The starting design is a nanobody of 123 residues, directed at an MbcA/ParS/Xre antitoxin family protein from Pseudomonadaceae.

Target sequence: MGSADGYLSAAMSLQASEVFCRLVETLDALLELYEGDLEGALRWLTAPNVVLANERPVELLATEAGTRAVQQAIHAIEYGLPV

Starting nanobody: QVQLVESGGGLVQAGGSLRLSCAASGSISNFQVMGWYRQAPGKERELVAAISVNGGTKYADSVKGRFTISRDNAKNTVYLQMNSLKPEDTAVYYCNFDRFGFPSPTDNGYGYWGKGTPVTVSS

This is the structural model for those sequences.
């Protein structure tokens, strides 16, 4: 086993940790908006959303650009902003 | 205090057209999606069409190509143009404004519902 396999494994672990952190942060924000309604928050994350071009928000968290779109949508809901 | 008021329903012959309107009586600030749902006797309420404040749309497969949802940019008003009506479209049509952008036929407690406007399509 070469050292390249160790570096690849570590890099993959860091990327998974970043996606997981984005998911936790997003779920925490949704739970606050949903006032503790976990089922509602999870449905928001997993169902196609008309505001996000019918994409599933949880799938958008895989990228930085998708995460920004999700964060913008949550911000609009939080402050009652027309977008 | 906000009320949604639907109008434009009624009796129409198959193949005809109706235009439904829904307006808020007051200021609404906490919504991201407007939509139309329908419930026929003995059936569950179902999504017909939804439009986001950004203009994104979604339609039930059964109405695609026949119905068009639209909104007034200056007002919290949503419309449903119903063309090529069929007896199967007979139902009470409800307007909904929802905070979270996830249209749902079940009341999730996060939006406003109208009282409904009946539509009857005779053959």
């Amino acid at each position: 086993m070469g050292s390249a396999d160790g570096y690849l494994s570590a890099a993959m672990s860091l990327q998974a940790s970043e996606v997981f952190c984005r998911l936790v942060e997003t779920l925490d924000a949704l739970l606050e908006l949903y006032e503790g309604d976990l089922e509602g928050a999870l449905r928001w994350l997993t169902a196609p959303n008309v505001v996000l071009a019918n994409e599933r928000p949880v799938e958008l968290l895989a990228t930085e650009a998708g995460t920004r779109a999700v964060q913008q949508a949550i911000h609009a809901i939080e402050y009652g902003l027309p977008v | 205090q906000v009320q949604l008021v639907e109008s434009g329903g009624g009796l129409v012959q198959a193949g005809g057209s109706l235009r439904l309107s829904c307006a808020a009586s007051g200021s609404i600030s906490n919504f991201q999606v407007m939509g139309w749902y329908r419930q026929a006797p003995g059936k569950e309420r179902e999504l017909v069409a939804a439009i986001s404040v950004n203009g994104g749309t979604k339609y039930a497969d059964s109405v695609k190509g026949r119905f068009t949802i639209s909104r007034d940019n200056a007002k919290n008003t949503v419309y449903l143009q119903m063309n090529s009506l069929k007896p199967e479209d007979t139902a009470v049509y409800y307007c909904n404004f929802d905070r979270f952008g996830f249209p749902s036929p079940t009341d999730n407690g996060y939006g406003y519902w109208g009282k409904g406007t009946p539509v009857t399509v005779s053959s």

Numbering runs sequentially along each chain, without an antibody scheme. All structures and outcomes here are predictions, and real binding may differ.

All three binding loops meet the target. In CDR1, Gln32 lies against the target's Ile77 and hydrogen bonds to its Leu81 backbone. In CDR2, Ser52 rests on the target's Val50 and Val51. CDR3 sets Phe100 among the target's helical residues Leu33, Tyr34, Trp44 and Ile77, with Phe102 against its Arg43 and Ala47. Each step changes the incumbent, meaning the best design so far.

What happens when the starting design takes K58L and P105I?

Computed binding goes up, and the pair enters the incumbent. In CDR2, Lys58 only grazes the target's Val50 and Asn54, whereas leucine settles against both and Pro48, plausibly suiting this largely nonpolar patch. Ile105 in CDR3 just reaches the target's Glu39, and Phe102 gains a backbone hydrogen bond to its Tyr34. Neither change can be credited alone.

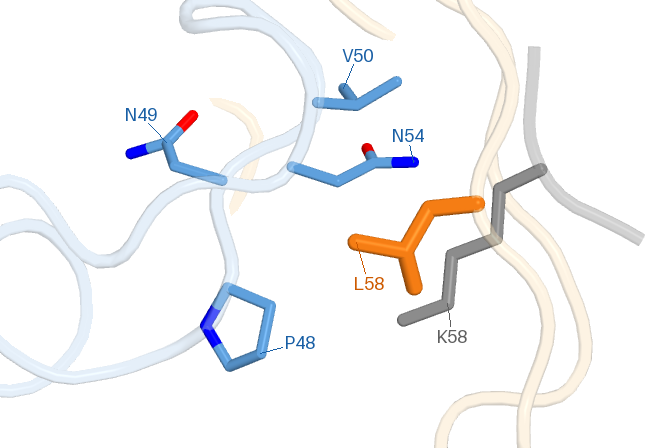
K58L beside the target's Pro48, Val50 and Asn54, with the old side chain gray, the new one orange and target residues blue. Throughout, dashed lines are the polar contacts of just the one model drawn; only those that persist from model to model count as bonds in the text.

How do A50V and L58I fare together?

The variant scores far below the incumbent and cannot be placed reliably on the target. The binder's Ala50 and Leu58 both border the target's Val50. Both replacements branch close to the backbone, which may crowd that shared space.

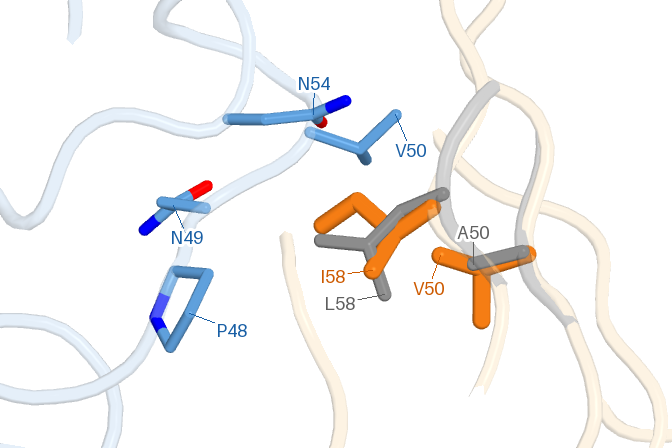
L58I and A50V, laid onto the earlier pose, near the target's Pro48, Val50 and Asn54.

What comes of F102W with S104F?

These CDR3 changes are predicted to destabilize the complex greatly. Phe102 touches the target's Arg43, Trp44, Ala47 and Asn49, but tryptophan keeps only Ala47 and loses the backbone bond to Tyr34. Phe104 finds no lasting partner where serine skims the target's Asp37. The loop may be unable to seat both rings in this setting.

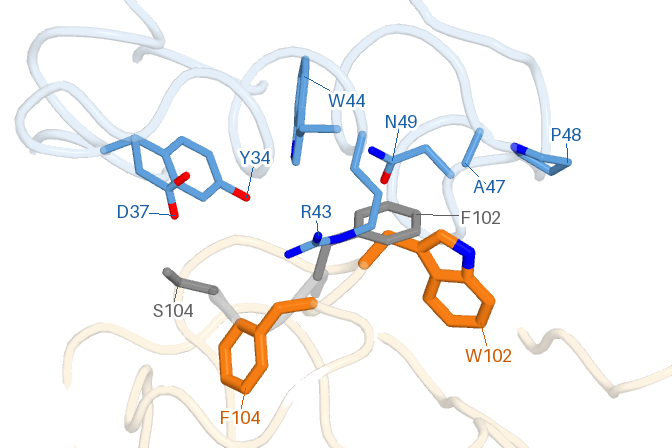
F102W and S104F with the target's Asp37, Arg43, Trp44 and Ala47.

What about T57F and R99W?

Computed binding goes down sharply, and no dependable placement emerges. In the incumbent, Thr57 makes a backbone hydrogen bond to the target's Asn54, while Arg99 leans on its Ile77 and bonds to its Glu78 backbone. Bulky rings in place of these polar side chains could disturb either site.

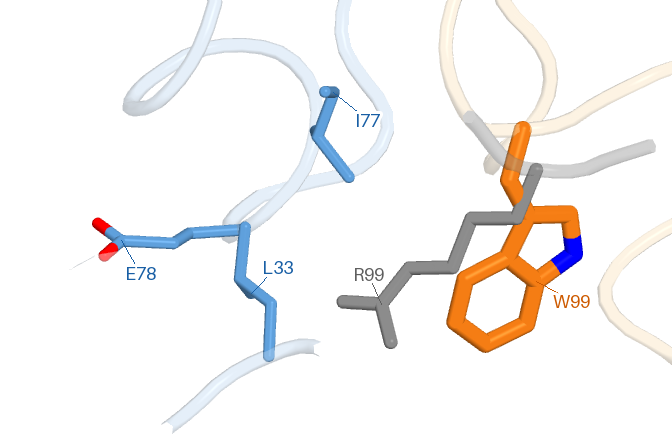
R99W beside the target's Leu33, Ile77 and Glu78.

Where do F102L and I105H leave the design?

It scores below the incumbent. Leu102 keeps the target's Trp44 and Ala47 but gives up Arg43, Asn49 and the backbone bond to Tyr34, perhaps because it covers less surface than a ring. His105 sits more closely against the target's Glu39 than isoleucine does, while Gln32 loses its hold on the target's Val83.

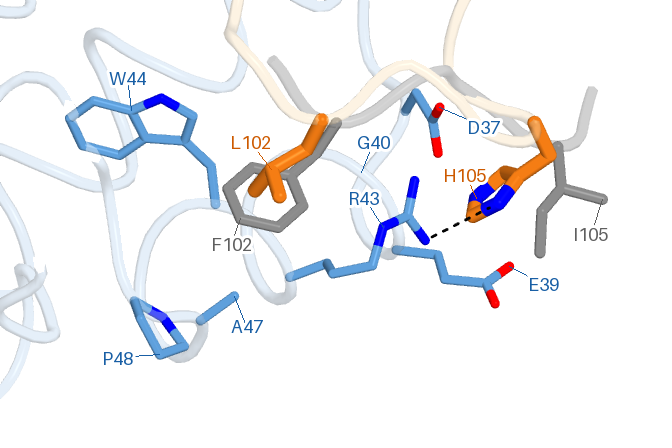
F102L and I105H near the target's Glu39, Arg43, Trp44 and Ala47.

What is the effect of F100I together with S104F?

The pair is predicted to stabilize the complex and is carried forward. Ile100 preserves phenylalanine's contacts with the target's Leu33, Tyr34 and Ile77, and its backbone bond to Trp44. Phe104 now spreads over the target's Tyr34, Glu35 and Asp37, and the Ile105 backbone bonds to that aspartate. Since Phe104 finds no footing in the step with F102W, its value seems to depend on its neighbors.

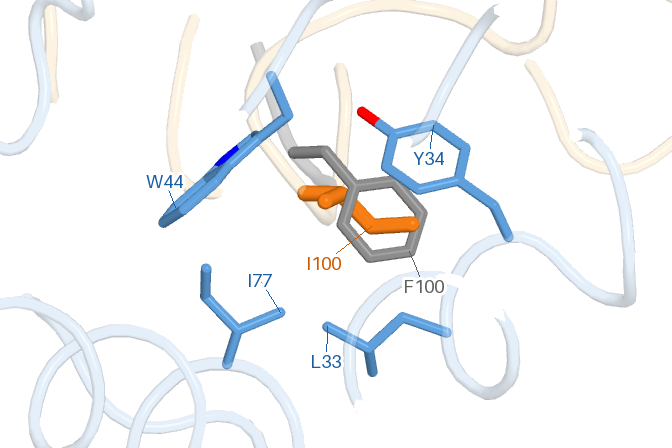
F100I among the target's Leu33, Tyr34, Trp44 and Ile77.

How does the design respond to N54S and F102W?

Computed binding is about level, so the incumbent stays. In CDR2, serine makes the same hydrogen bond to the target's Val83 backbone as asparagine. Trp102 keeps the phenylalanine contacts and adds a hydrogen bond to the target's Pro48 backbone. Tryptophan can evidently fit alongside Phe104 in this design, which also has Ile100.

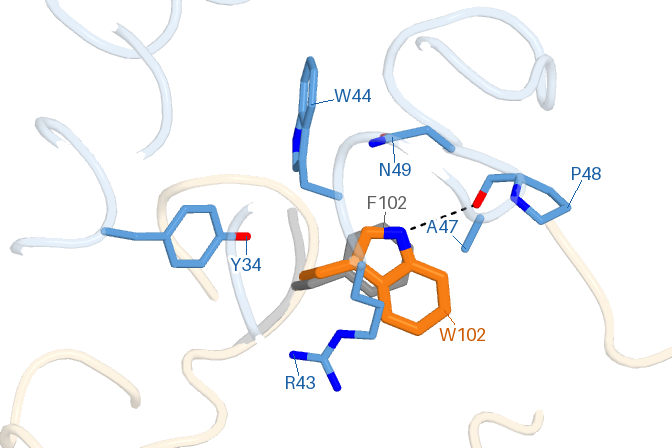
F102W with the target's Tyr34, Arg43, Trp44, Ala47 and Pro48.

What do F102L and N108A do?

Computed binding goes down a long way. Leu102 retains only the target's Trp44, and farther along CDR3, Phe104 and Ile105 let go of the target's Asp37. Position 108 has no stable contact before or after. The smaller side chain at 102 is the likelier cause, although Asn108 could help shape the loop.

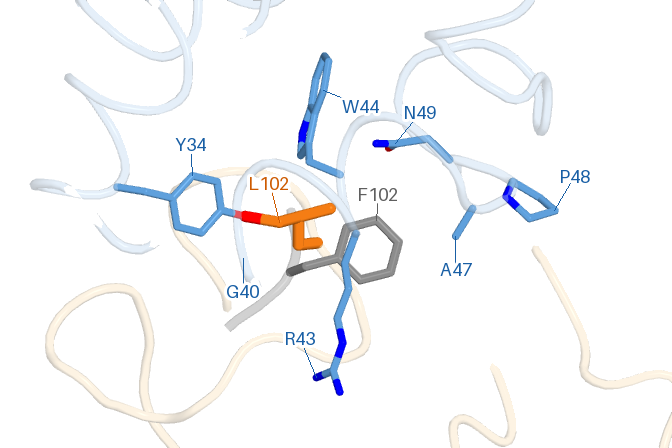
F102L beside the target's Tyr34, Arg43, Trp44 and Ala47.

And if the changes are F104L and I105M?

The variant scores about even with the incumbent and is not adopted. Of the target's Tyr34, Glu35 and Asp37, Leu104 holds only the last. Met105 merely brushes the target's Arg43, whereas isoleucine lies against Glu39 and Gly40 and makes a backbone bond to Asp37. These losses leave the unchanged outcome unexplained.

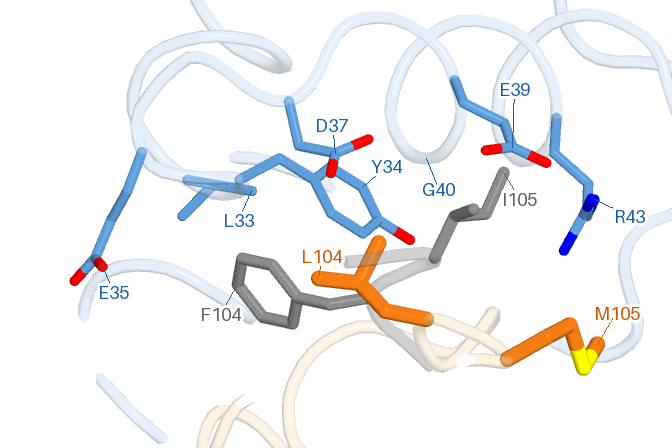
F104L and I105M near the target's Tyr34, Glu35, Asp37, Glu39 and Arg43.

What follows from Q32S with I105Y?

A large destabilization is predicted, leaving the binder's position uncertain. Gln32 in CDR1 hydrogen bonds to the backbone of the target's Leu81 and Val83, a reach that serine probably lacks. Tyrosine may also be too large for the place Ile105 occupies against the target's Glu39 and Gly40.

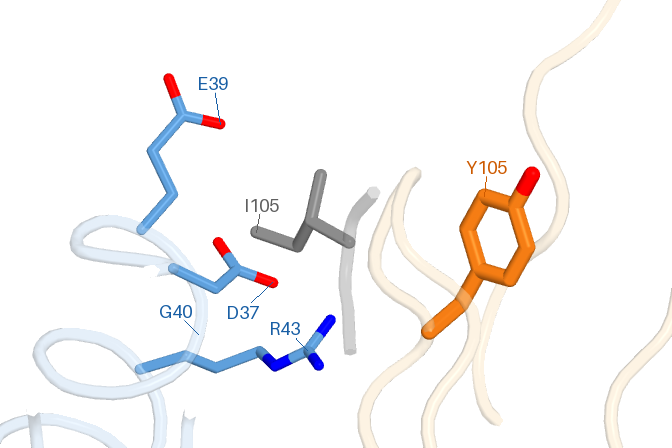
I105Y, laid onto the earlier pose, by the target's Asp37, Glu39 and Gly40.

How does a step with Q32L and I100L turn out?

It scores far below the incumbent, and the nanobody docks differently. Both old residues touch the target's Ile77. Now Leu100 meets the target's Leu38 and Leu42, while Leu32 makes faint contact with Leu27, Leu45 and others. A leucine side chain cannot supply glutamine's hydrogen bonds, which may be what releases the original pose.

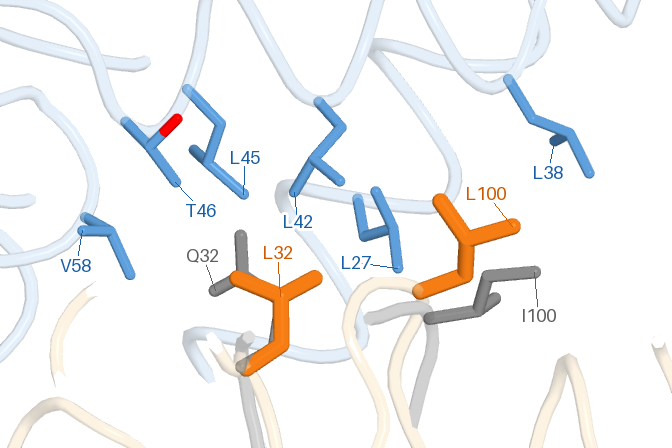
Q32L and I100L, with the old binder laid onto the new pose, near the target's Leu27, Leu38, Leu42 and Leu45.

What does the prediction make of S52P and F104M?

Computed binding goes down steeply, with no trustworthy arrangement of the two proteins. Ser52 rests against the target's Val50, and proline could distort CDR2 there. Methionine removes the ring lying over the target's Tyr34, but the even result with Leu104 makes proline the stronger suspect.

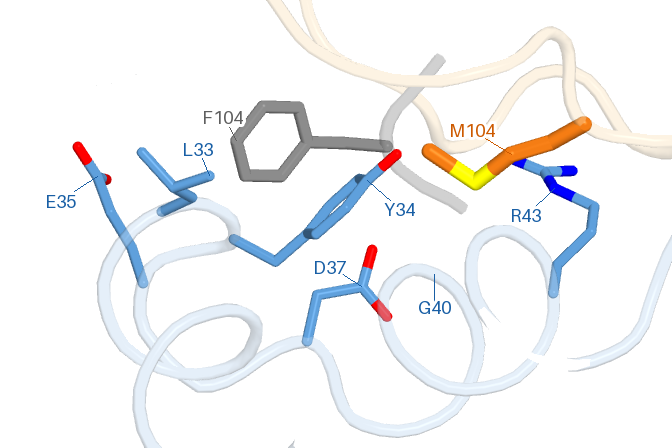
F104M, laid onto the earlier pose, beside the target's Tyr34, Glu35 and Asp37.

What happens with F102Y and P103K?

The complex is predicted to be much less stable, and its geometry is unresolved. Tyrosine adds a hydroxyl to the ring that sits against the target's Arg43, Trp44 and Ala47. Pro103 has only slight contact with the target's Tyr34, but its rigidity may hold CDR3 in shape. Either change could be responsible.

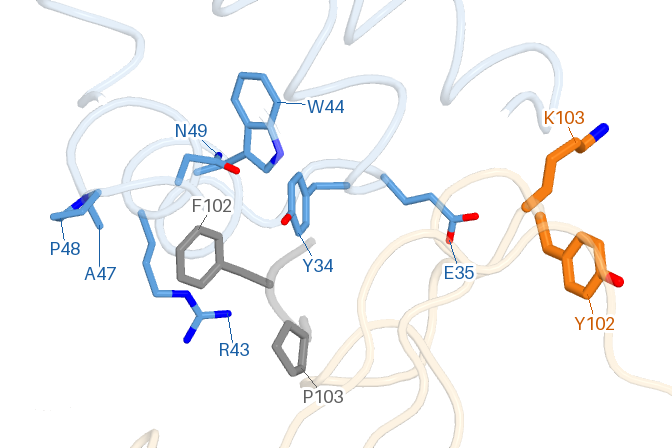
F102Y and P103K, laid onto the earlier pose, near the target's Tyr34, Arg43, Trp44 and Ala47.

How do G56I and T106Y compare with the incumbent?

They score far below it and yield no credible docking. Gly56 in CDR2 passes close to the target's Val50 and may need its small size or backbone freedom. Thr106 makes a backbone hydrogen bond to the target's Asp37, which a large ring might pull out of line.

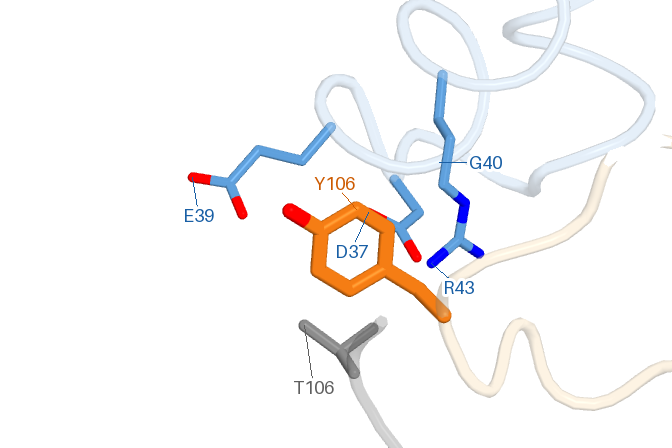
T106Y, laid onto the earlier pose, near the target's Asp37, Glu39 and Arg43.

What results from pairing T57W with F102Y?

Computed binding goes down heavily, and the binder has no well-defined position. This step again puts a ring at 57, where the backbone bonds to the target's Asn54, and a hydroxyl at 102, near its Trp44. Both ideas now recur in large predicted losses, though neither is tested alone.

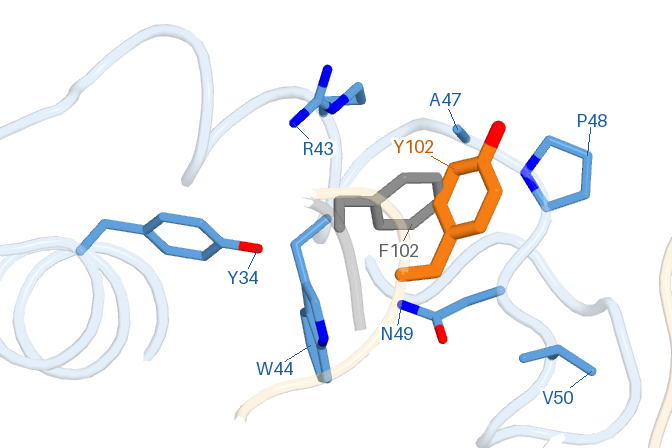
F102Y, laid onto the earlier pose, among the target's Arg43, Trp44, Ala47 and Pro48.

What is the outcome of A50D and Y110A?

They are predicted to destabilize the complex. Asp50 presses closer to the target's Val50 than alanine does, but a charge beside a nonpolar side chain is probably costly. In CDR3, Ala110 gives up tyrosine's contact with the target's Glu35, and Phe104 slips away from its Asp37.

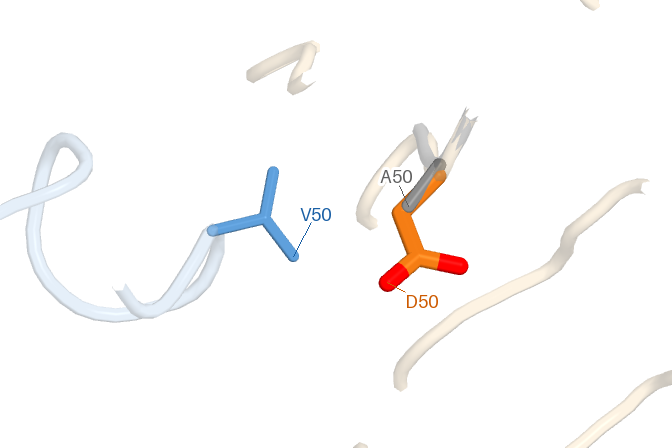
A50D next to the target's Val50.

Where does F102W combined with Y110R lead?

Computed binding goes up, making this the new incumbent. Trp102 again adds a hydrogen bond to the target's Pro48 backbone. Arg110 keeps tyrosine's contact with the target's Glu35 and forms a salt bridge with it, while Thr106 engages Asp37 more fully. Because F102W with N54S is about neutral, arginine's match to this acidic loop is a plausible source of the gain, though it is not isolated.

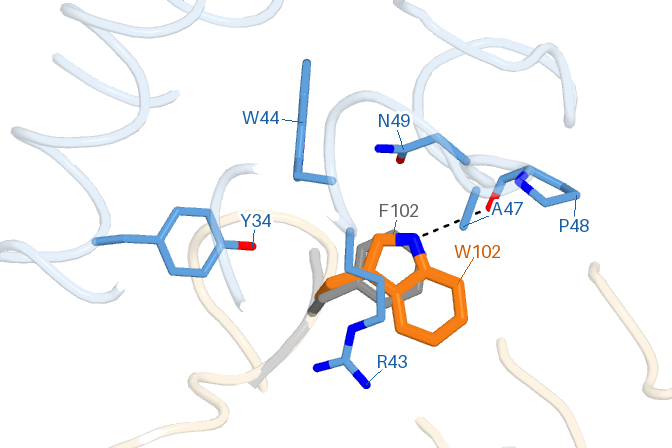
F102W amid the target's Tyr34, Arg43, Trp44, Ala47 and Pro48.

What do L58W and I105H bring?

The variant scores far below the incumbent, and its placement is unreliable. Tryptophan may overfill the spot where Leu58 meets the target's Pro48, Val50 and Asn54. Histidine replaces an isoleucine lying along the target's Glu39, Gly40 and Arg43. His105 does make contact in an earlier step, so suspicion leans toward Trp58.

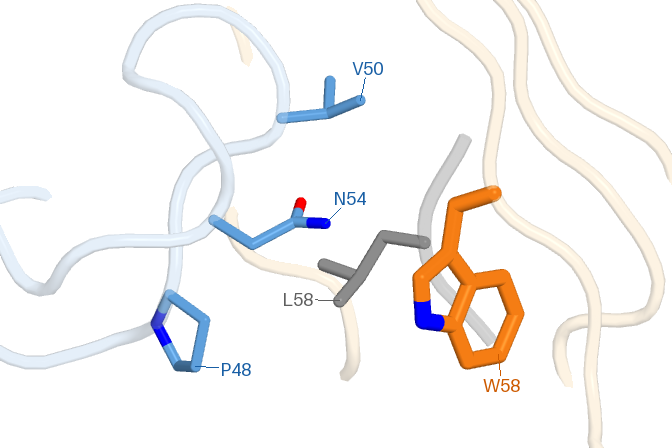
L58W against the target's Pro48, Val50 and Asn54.

The best design overall carries K58L, F100I, F102W, S104F, P105I and Y110R. It scores far above the start, with moderate confidence in the predicted interface.

Final nanobody: QVQLVESGGGLVQAGGSLRLSCAASGSISNFQVMGWYRQAPGKERELVAAISVNGGTLYADSVKGRFTISRDNAKNTVYLQMNSLKPEDTAVYYCNFDRIGWPFITDNGRGYWGKGTPVTVSS

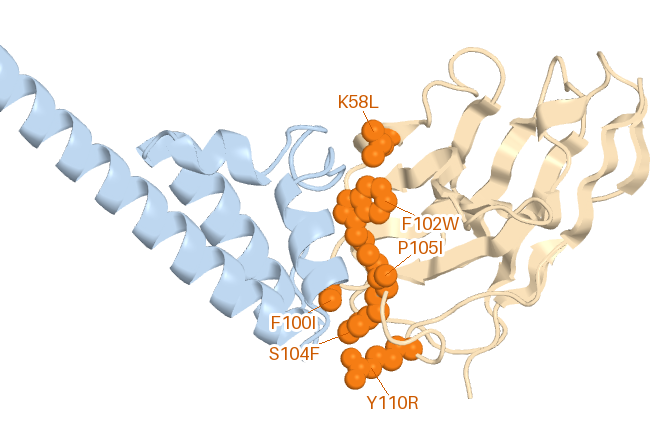
The whole final complex, with the target pale blue, the binder pale orange and side chains that differ from the start as orange spheres.

For this target, the predictions favor a CDR3 with nonpolar side chains against the helices and polar bonds to the adjoining acidic loop. Isoleucine at 100 suits the target's Leu33, Tyr34 and Ile77, while tryptophan or phenylalanine at 102 covers its Arg43, Trp44 and Ala47. Phe104 and Ile105 extend the contact, though leucine and methionine are tolerated there as a pair. Thr106 bonds to the target's Asp37, and a positive charge at 110 complements its Glu35. In the other loops, the predictions favor Leu58 against the target's Pro48 and Val50, and Gln32 bonding to its Leu81 and Val83 backbone.

They disfavor designs with leucine or tyrosine at 102, histidine or tyrosine at 105, rings at 57, 99 or 106, or replacements for Gln32 or Pro103. Extra bulk, branching, charge or proline around the target's Val50 also fares poorly. Since every change comes paired with another, these preferences are inferences, and a residue that scores poorly in one setting can fit in another.